The target was the T6SS transcription factor RovC-like DNA binding domain-containing protein from Alphaproteobacteria.

Target sequence: MADQIAEDFADVPPKNDFVTDYDRQHLKLYARLLDAEADGAPLAEIVKVLFGIDAENEPERAQRLHAGHLGRARWMTENGYRSLIAG

Starting nanobody (VHH), numbered sequentially along its chain: EVQLVESGGGVVQPGRSLRLSCAASGFTFSKYAMHWVRQAPGKGLEWIGNIKVDGKTKYNPSLKSLVTISRDDSTNTLYLQMNSLRAEDTAIYYCARIGLGYDDSSDSWKFKSSWGKGTLVTVSS

In silico complex, binder last:
Amino acid sequence: MADQIAEDFADVPPKNDFVTDYDRQHLKLYARLLDAEADGAPLAEIVKVLFGIDAENEPERAQRLHAGHLGRARWMTENGYRSLIAG
Amino acid sequence: EVQLVESGGGVVQPGRSLRLSCAASGFTFSKYAMHWVRQAPGKGLEWIGNIKVDGKTKYNPSLKSLVTISRDDSTNTLYLQMNSLRAEDTAIYYCARIGLGYDDSSDSWKFKSSWGKGTLVTVSS
């Protein structure tokens, strides 16, 4: 079974213009977020499965976790060209 | 299964323009940023630019005045317009989706790119 909860996460990832250590430690989480978004999964299901957060109990935190990490995951795919050129 | 198919390459005279297309399938095209990359004979990969899900673009500064990237989410097609072509623009042009995935061979999560086979552009008199 895939992991339901990321082992260690911040409410919002660092927003640097480079790949951070936090990003490197959370590539699986980012990949799962991108897959869930592409599949159209509901936010409540995503945050429960990936972060262990009940969206009814913590609606603002659930929104923040999801938006922040999905935004960072997208940033990774938009700026990953540097890994293509660095070789 | 992600598939990317480039087309529109060929032989063109210096100073002319060319539009390349990339047909995408096997994923939700509108949810991903898309990239153009090229490789000239005997050279490494050169990033041309990208287009984000919101339609905003970013370009390699050395190519910014020569290229325009666009997308049509209704037809799952990525475009590259190139102007004022020169011999040094001779290359294989690839479209790419840069993603994240599990790599069985390294047993780790990493950047995982999907590429087309490319389309050859030859700029010659």

All structures and statements about binding came from computed predictions, not measurements.

The first trial made the replacement Leu100Trp in the binder's CDR3, and with it the target was predicted to be held far more weakly. Leu100 had rested against Tyr30 and Ala31 on a target helix. The tryptophan variant could not be placed reliably on the target, so there were no new contacts to compare, although the double ring may simply have been too bulky for the site. The starting sequence remained the working design.

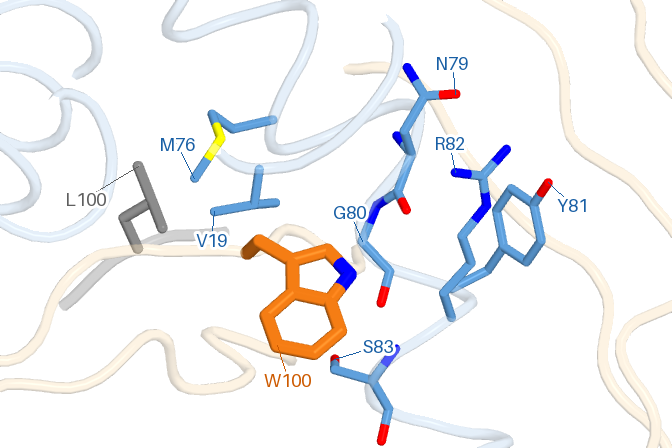
Leu100Trp laid onto the earlier design's pose, with the old side chain in gray, the new one in orange and target residues, including Val19, Met76 and Tyr81, in blue. Here and below, any dashes link polar atoms that lie close in one sampled model; only those that persist from model to model count as bonds in the text.

As a result of Tyr32Leu, in CDR1, predicted affinity decreased. The binder's Tyr32 had only grazed the target's Leu34, Asp35 and Ala38, yet the leucine variant gave no dependable model of the complex. Such light contacts did not readily explain the loss, though the flat tyrosine ring may have helped to support the binder's own loops. Tyrosine was kept.

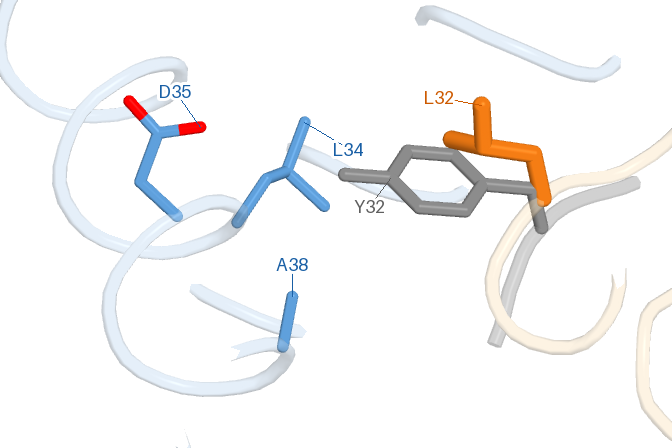
Tyr32Leu beside target residues Leu34, Asp35 and Ala38.

For Ser113Ile, in CDR3, the computed result was tighter binding to the target. The small, polar serine had scarcely reached the target's Leu84, whereas isoleucine settled against it. The binder's Ile98 lost its own contact with that leucine, but giving it a hydrophobic partner at position 113 apparently outweighed this. Ser113Ile entered the working design.

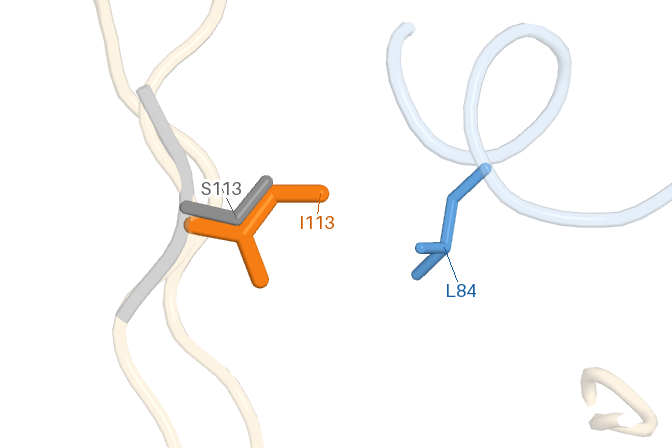
Ser113Ile beside the target's Leu84.

Trp109Glu, also in CDR3, seemed to diminish modelled affinity greatly. The tryptophan had lain across the target's Leu27, Lys28 and Ala31, and no trustworthy arrangement of the complex emerged with glutamate. An acid might look like a good partner for Lys28, but much of a lysine side chain is hydrocarbon, and the leucine and alanine offered nothing to a charge. The loss of a broad ring over this patch was the likely cause, and the replacement was dropped.

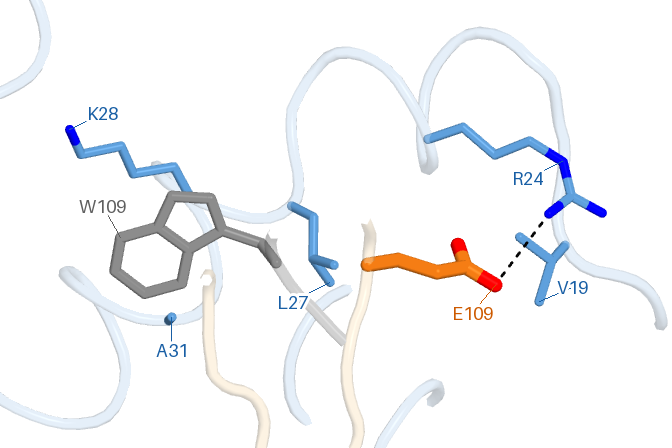
Trp109Glu with target residues Val19, Arg24, Leu27, Lys28 and Ala31.

The effect of Asn50His, in CDR2, on predicted binding was essentially null. The binder's Asn50 had formed a hydrogen bond to the backbone of the target's Glu78. Histidine, which can also donate a hydrogen bond from a side-chain nitrogen, preserved that link and leaned against Glu78 as well. The shared bond probably mattered more than the added contact, and the working design kept asparagine.

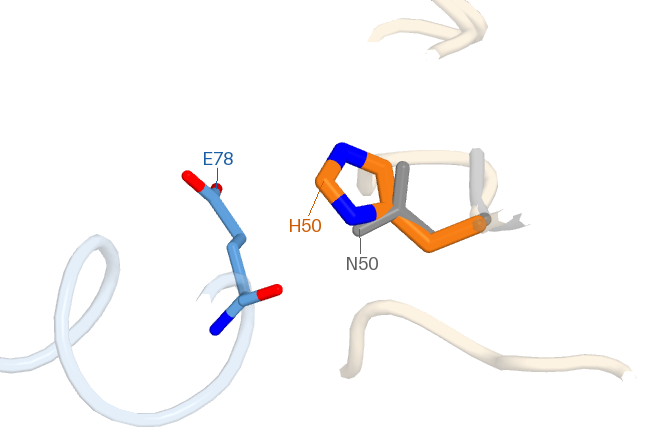
Asn50His next to the target's Glu78.

With Ile98Leu in place in CDR3, computed binding stayed about level. Isoleucine had sat against the target's Gly80 and Tyr81, while leucine met Thr77, Gly80 and Leu84. The two side chains have the same size and differ in branching, so one nonpolar fit along this helical stretch seemed to have been traded for a comparable one. Ile98 stayed in the working design.

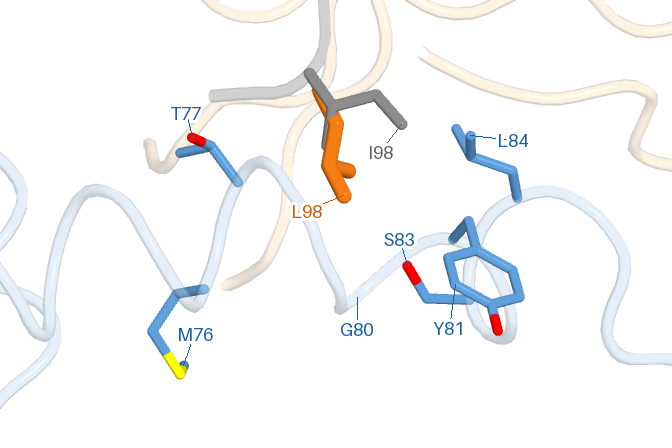
Ile98Leu among target residues including Thr77, Gly80, Tyr81 and Leu84.

Had Lys31His been adopted in CDR1, the target would have been held about equally tightly, according to the prediction. The binder's lysine had made a salt bridge with the target's Glu37 and touched Ala38. Histidine retained the Ala38 contact and formed a hydrogen bond to the backbone of Glu37 instead. This suggested that the charge pair was dispensable, at least when another polar contact took its place. The replacement was not carried forward.

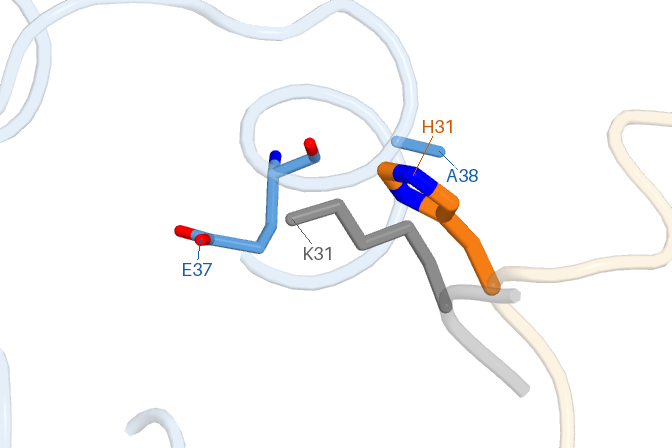
Lys31His near the target's Glu37 and Ala38.

Following Trp109Tyr in CDR3, predicted affinity held roughly steady. Tyrosine covered the same target residues as tryptophan, namely Leu27, Lys28 and Ala31, and the binder's Leu100 picked up a contact with the target's Leu34. Taken with the glutamate trial, this implied that the patch suited an aromatic face without needing tryptophan in particular. The working design retained Trp109.

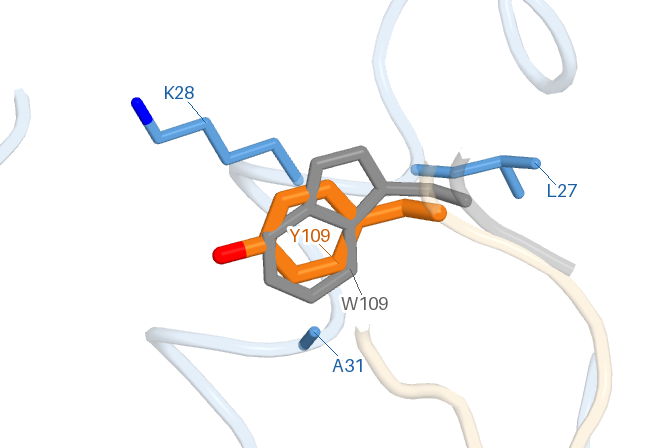
Trp109Tyr with the target's Leu27, Lys28 and Ala31.

The computation for Leu100Phe, in CDR3, gave tighter binding to the target. Where leucine had met only the target's Tyr30 and Ala31, phenylalanine also reached Leu27, Leu34, Met76 and Thr77, spanning helical segments far apart in sequence. The binder's Phe111 gained contacts with the target's Val19 and Leu84, while binder residues Ile98 and Trp109 lost theirs with target residues Gly80 and Leu27, respectively. A single ring seemed to fill a largely hydrophobic site that leucine underfilled and tryptophan could not fit. Leu100Phe joined Ser113Ile in the working design.

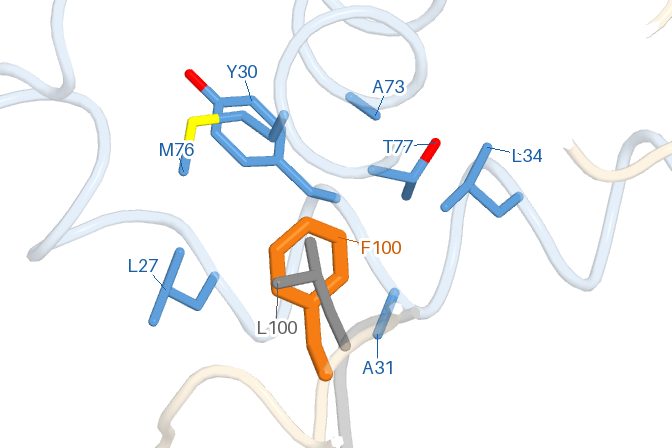
Leu100Phe among target residues Leu27, Tyr30, Ala31, Leu34, Ala73, Met76 and Thr77.

Asn50Asp, in CDR2, appeared to reduce affinity in the prediction. Asparagine's hydrogen bond to the backbone of the target's Glu78 disappeared, leaving aspartate in only glancing contact. Aspartate has nearly the same shape but lacks the donor group that asparagine and histidine both offer, and its negative charge may also have been unwelcome beside a glutamate. Asn50 was kept.

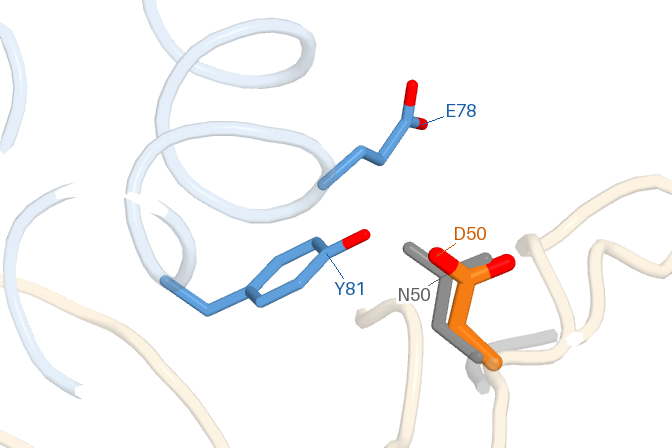
Asn50Asp with the target's Glu78 and Tyr81.

For Phe100Val, in CDR3, the computed effect on binding was strongly unfavorable. Valine still touched the target's Leu27 and Ala31 but gave up Tyr30, Leu34, Met76 and Thr77. Elsewhere, the binder's Trp109 regained the target's Leu27, and the binder's Lys58 lost its hydrogen bond to the target's Asn79. Hydrophobicity alone was apparently insufficient, since this short side chain could not span the site. Phenylalanine remained.

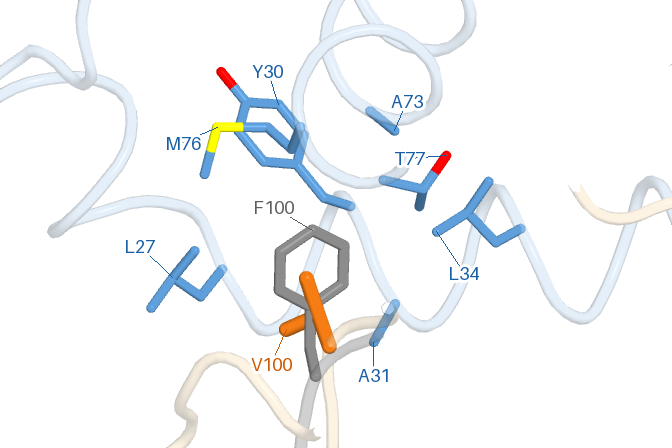
Phe100Val among target residues including Leu27, Tyr30, Ala31, Leu34, Met76 and Thr77.

With Ala33Asn in place in CDR1, predicted binding fell sharply. Alanine had only brushed the target's Thr77 and Glu78, whereas asparagine formed hydrogen bonds to both and pressed against Glu78. The binder's Trp109 also recovered its contact with the target's Leu27. These gains did not account for the result. Possibly the larger amide crowded a tight spot, or cost more to strip of water than its bonds repaid. The working design kept alanine.

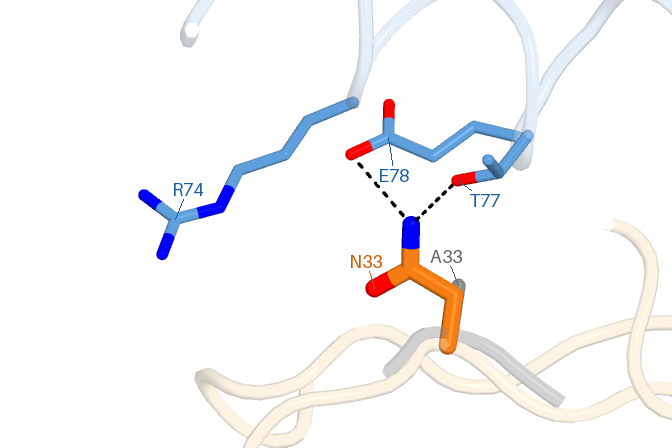
Ala33Asn beside the target's Arg74, Thr77 and Glu78.

Once Gly99Thr was introduced in CDR3, the target was expected to be held more tightly. Threonine, like glycine before it, made only marginal contact with the target's Thr77, so direct contacts did not explain the gain. The visible difference lay elsewhere, as the binder's Trp109 again met the target's Leu27, but that had also happened in variants that fared poorly. A branched residue in place of flexible glycine may have steadied the loop next to Phe100. Gly99Thr was added to the working design.

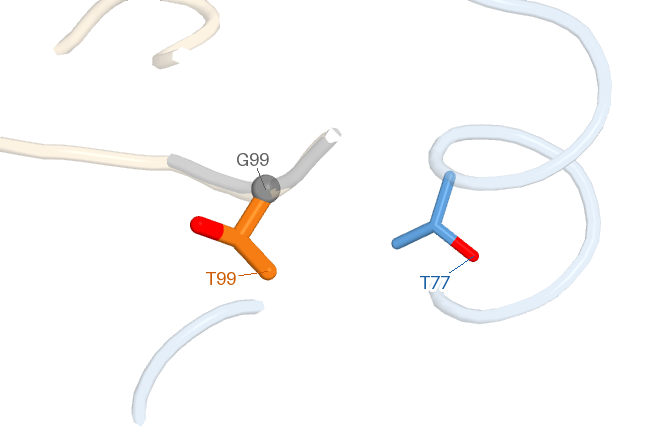
Gly99Thr near the target's Thr77.

As a result of Ile98Asn, in CDR3, modelled affinity decreased. Isoleucine had rested on the target's Tyr81. Asparagine instead lay against the target's Thr77 and formed hydrogen bonds to the backbone of Met76 and Thr77, while the binder's framework residue Trp47 gained one to Tyr81. Since leucine had been tolerated earlier, the position seemed to prefer a nonpolar side chain, for which extra hydrogen bonds were no substitute. Ile98 was retained.

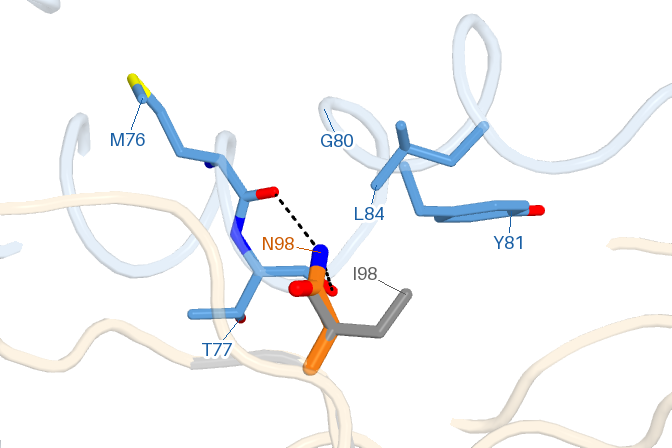
Ile98Asn with target residues Met76, Thr77, Gly80, Tyr81 and Leu84.

For Tyr32Arg, in CDR1, the calculation returned weaker binding to the target. By this stage the binder's Tyr32 sat against the target's Leu34, and arginine kept that contact while adding a salt bridge to Asp35. However, the binder's framework residues Val37 and Trp115 both lost touch with the target's Ile85. As leucine had also done worse than tyrosine, the aromatic ring may have helped to seat the binder in a way that neither substitute could. The replacement was set aside.

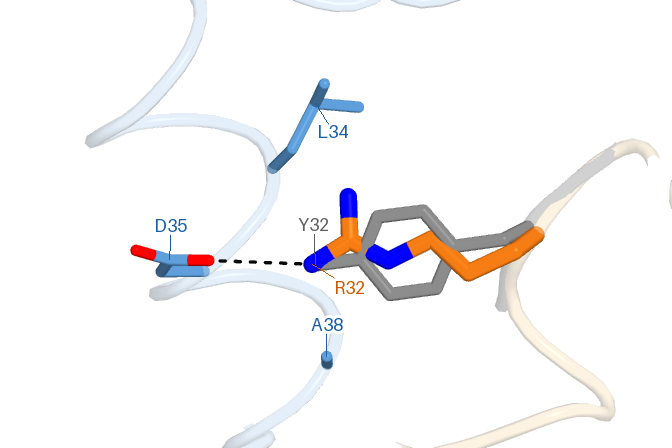
Tyr32Arg beside the target's Leu34, Asp35 and Ala38.

Thr99Leu, in CDR3, seemed to lower predicted affinity. Threonine had skimmed the target's Thr77, and leucine did no more than skim Thr77 and Leu34. The binder's Ile98 regained the target's Gly80, but binder residues Tyr32, Val37 and Phe111 parted from target residues Leu34, Ile85 and Leu84, respectively. This fitted a role for position 99 in shaping the loop, with compact threonine giving support and the longer leucine disturbing its surroundings. Threonine stayed.

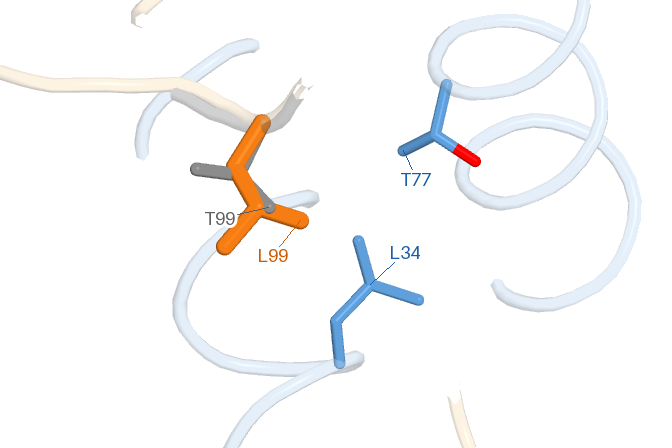
Thr99Leu with the target's Leu34 and Thr77.

The best design overall was Gly99Thr/Leu100Phe/Ser113Ile. Its predicted binding was far better than that of the starting nanobody, and its interface was modelled with confidence.

Final sequence: EVQLVESGGGVVQPGRSLRLSCAASGFTFSKYAMHWVRQAPGKGLEWIGNIKVDGKTKYNPSLKSLVTISRDDSTNTLYLQMNSLRAEDTAIYYCARITFGYDDSSDSWKFKISWGKGTLVTVSS

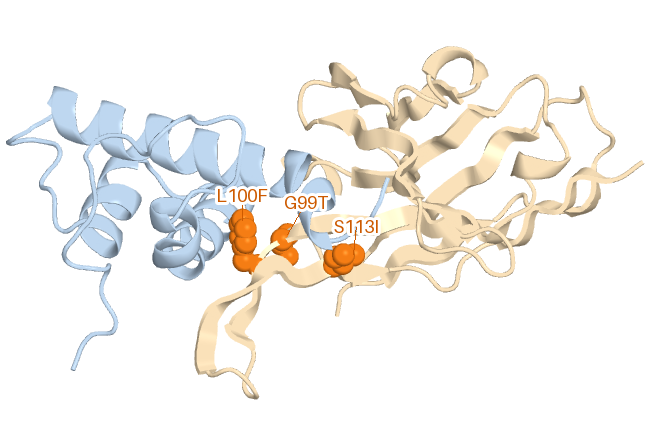
The whole final complex, with the target in pale blue, the binder in pale orange and the side chains changed by Gly99Thr/Leu100Phe/Ser113Ile as orange spheres.

The predictions favored a binder that covered the target's helices with well-fitted hydrophobic side chains, chiefly from CDR3. Binder position 100 did best with phenylalanine, which linked the target's Leu27, Tyr30, Ala31 and Leu34 to its Met76 and Thr77. Binder position 109 suited an aromatic ring, either tryptophan or tyrosine, position 98 suited isoleucine or leucine, and position 113 gained from isoleucine against the target's Leu84. Threonine at binder position 99 and tyrosine at 32 were preferred, perhaps as structural support. The binder's Phe111 and its framework residues Val37, Trp47 and Trp115 extended the nonpolar surface, though none of them was varied.

Among the polar contacts, the predictions favored a hydrogen-bond donor at binder position 50 for the backbone of the target's Glu78, while binder position 31 accepted lysine or histidine. The binder's His35 and Lys58 supplied further, untested hydrogen bonds to the target's Thr77 backbone and Asn79. The choices to avoid in the binder were acids at 50 or 109, oversized or undersized residues at 100, leucine at 99, and loss of the ring at 32. Asparagine at 33 or 98 and arginine at 32 were disfavored despite their new hydrogen bonds or salt bridge, so in these predictions fit appeared to matter more than added polar contacts.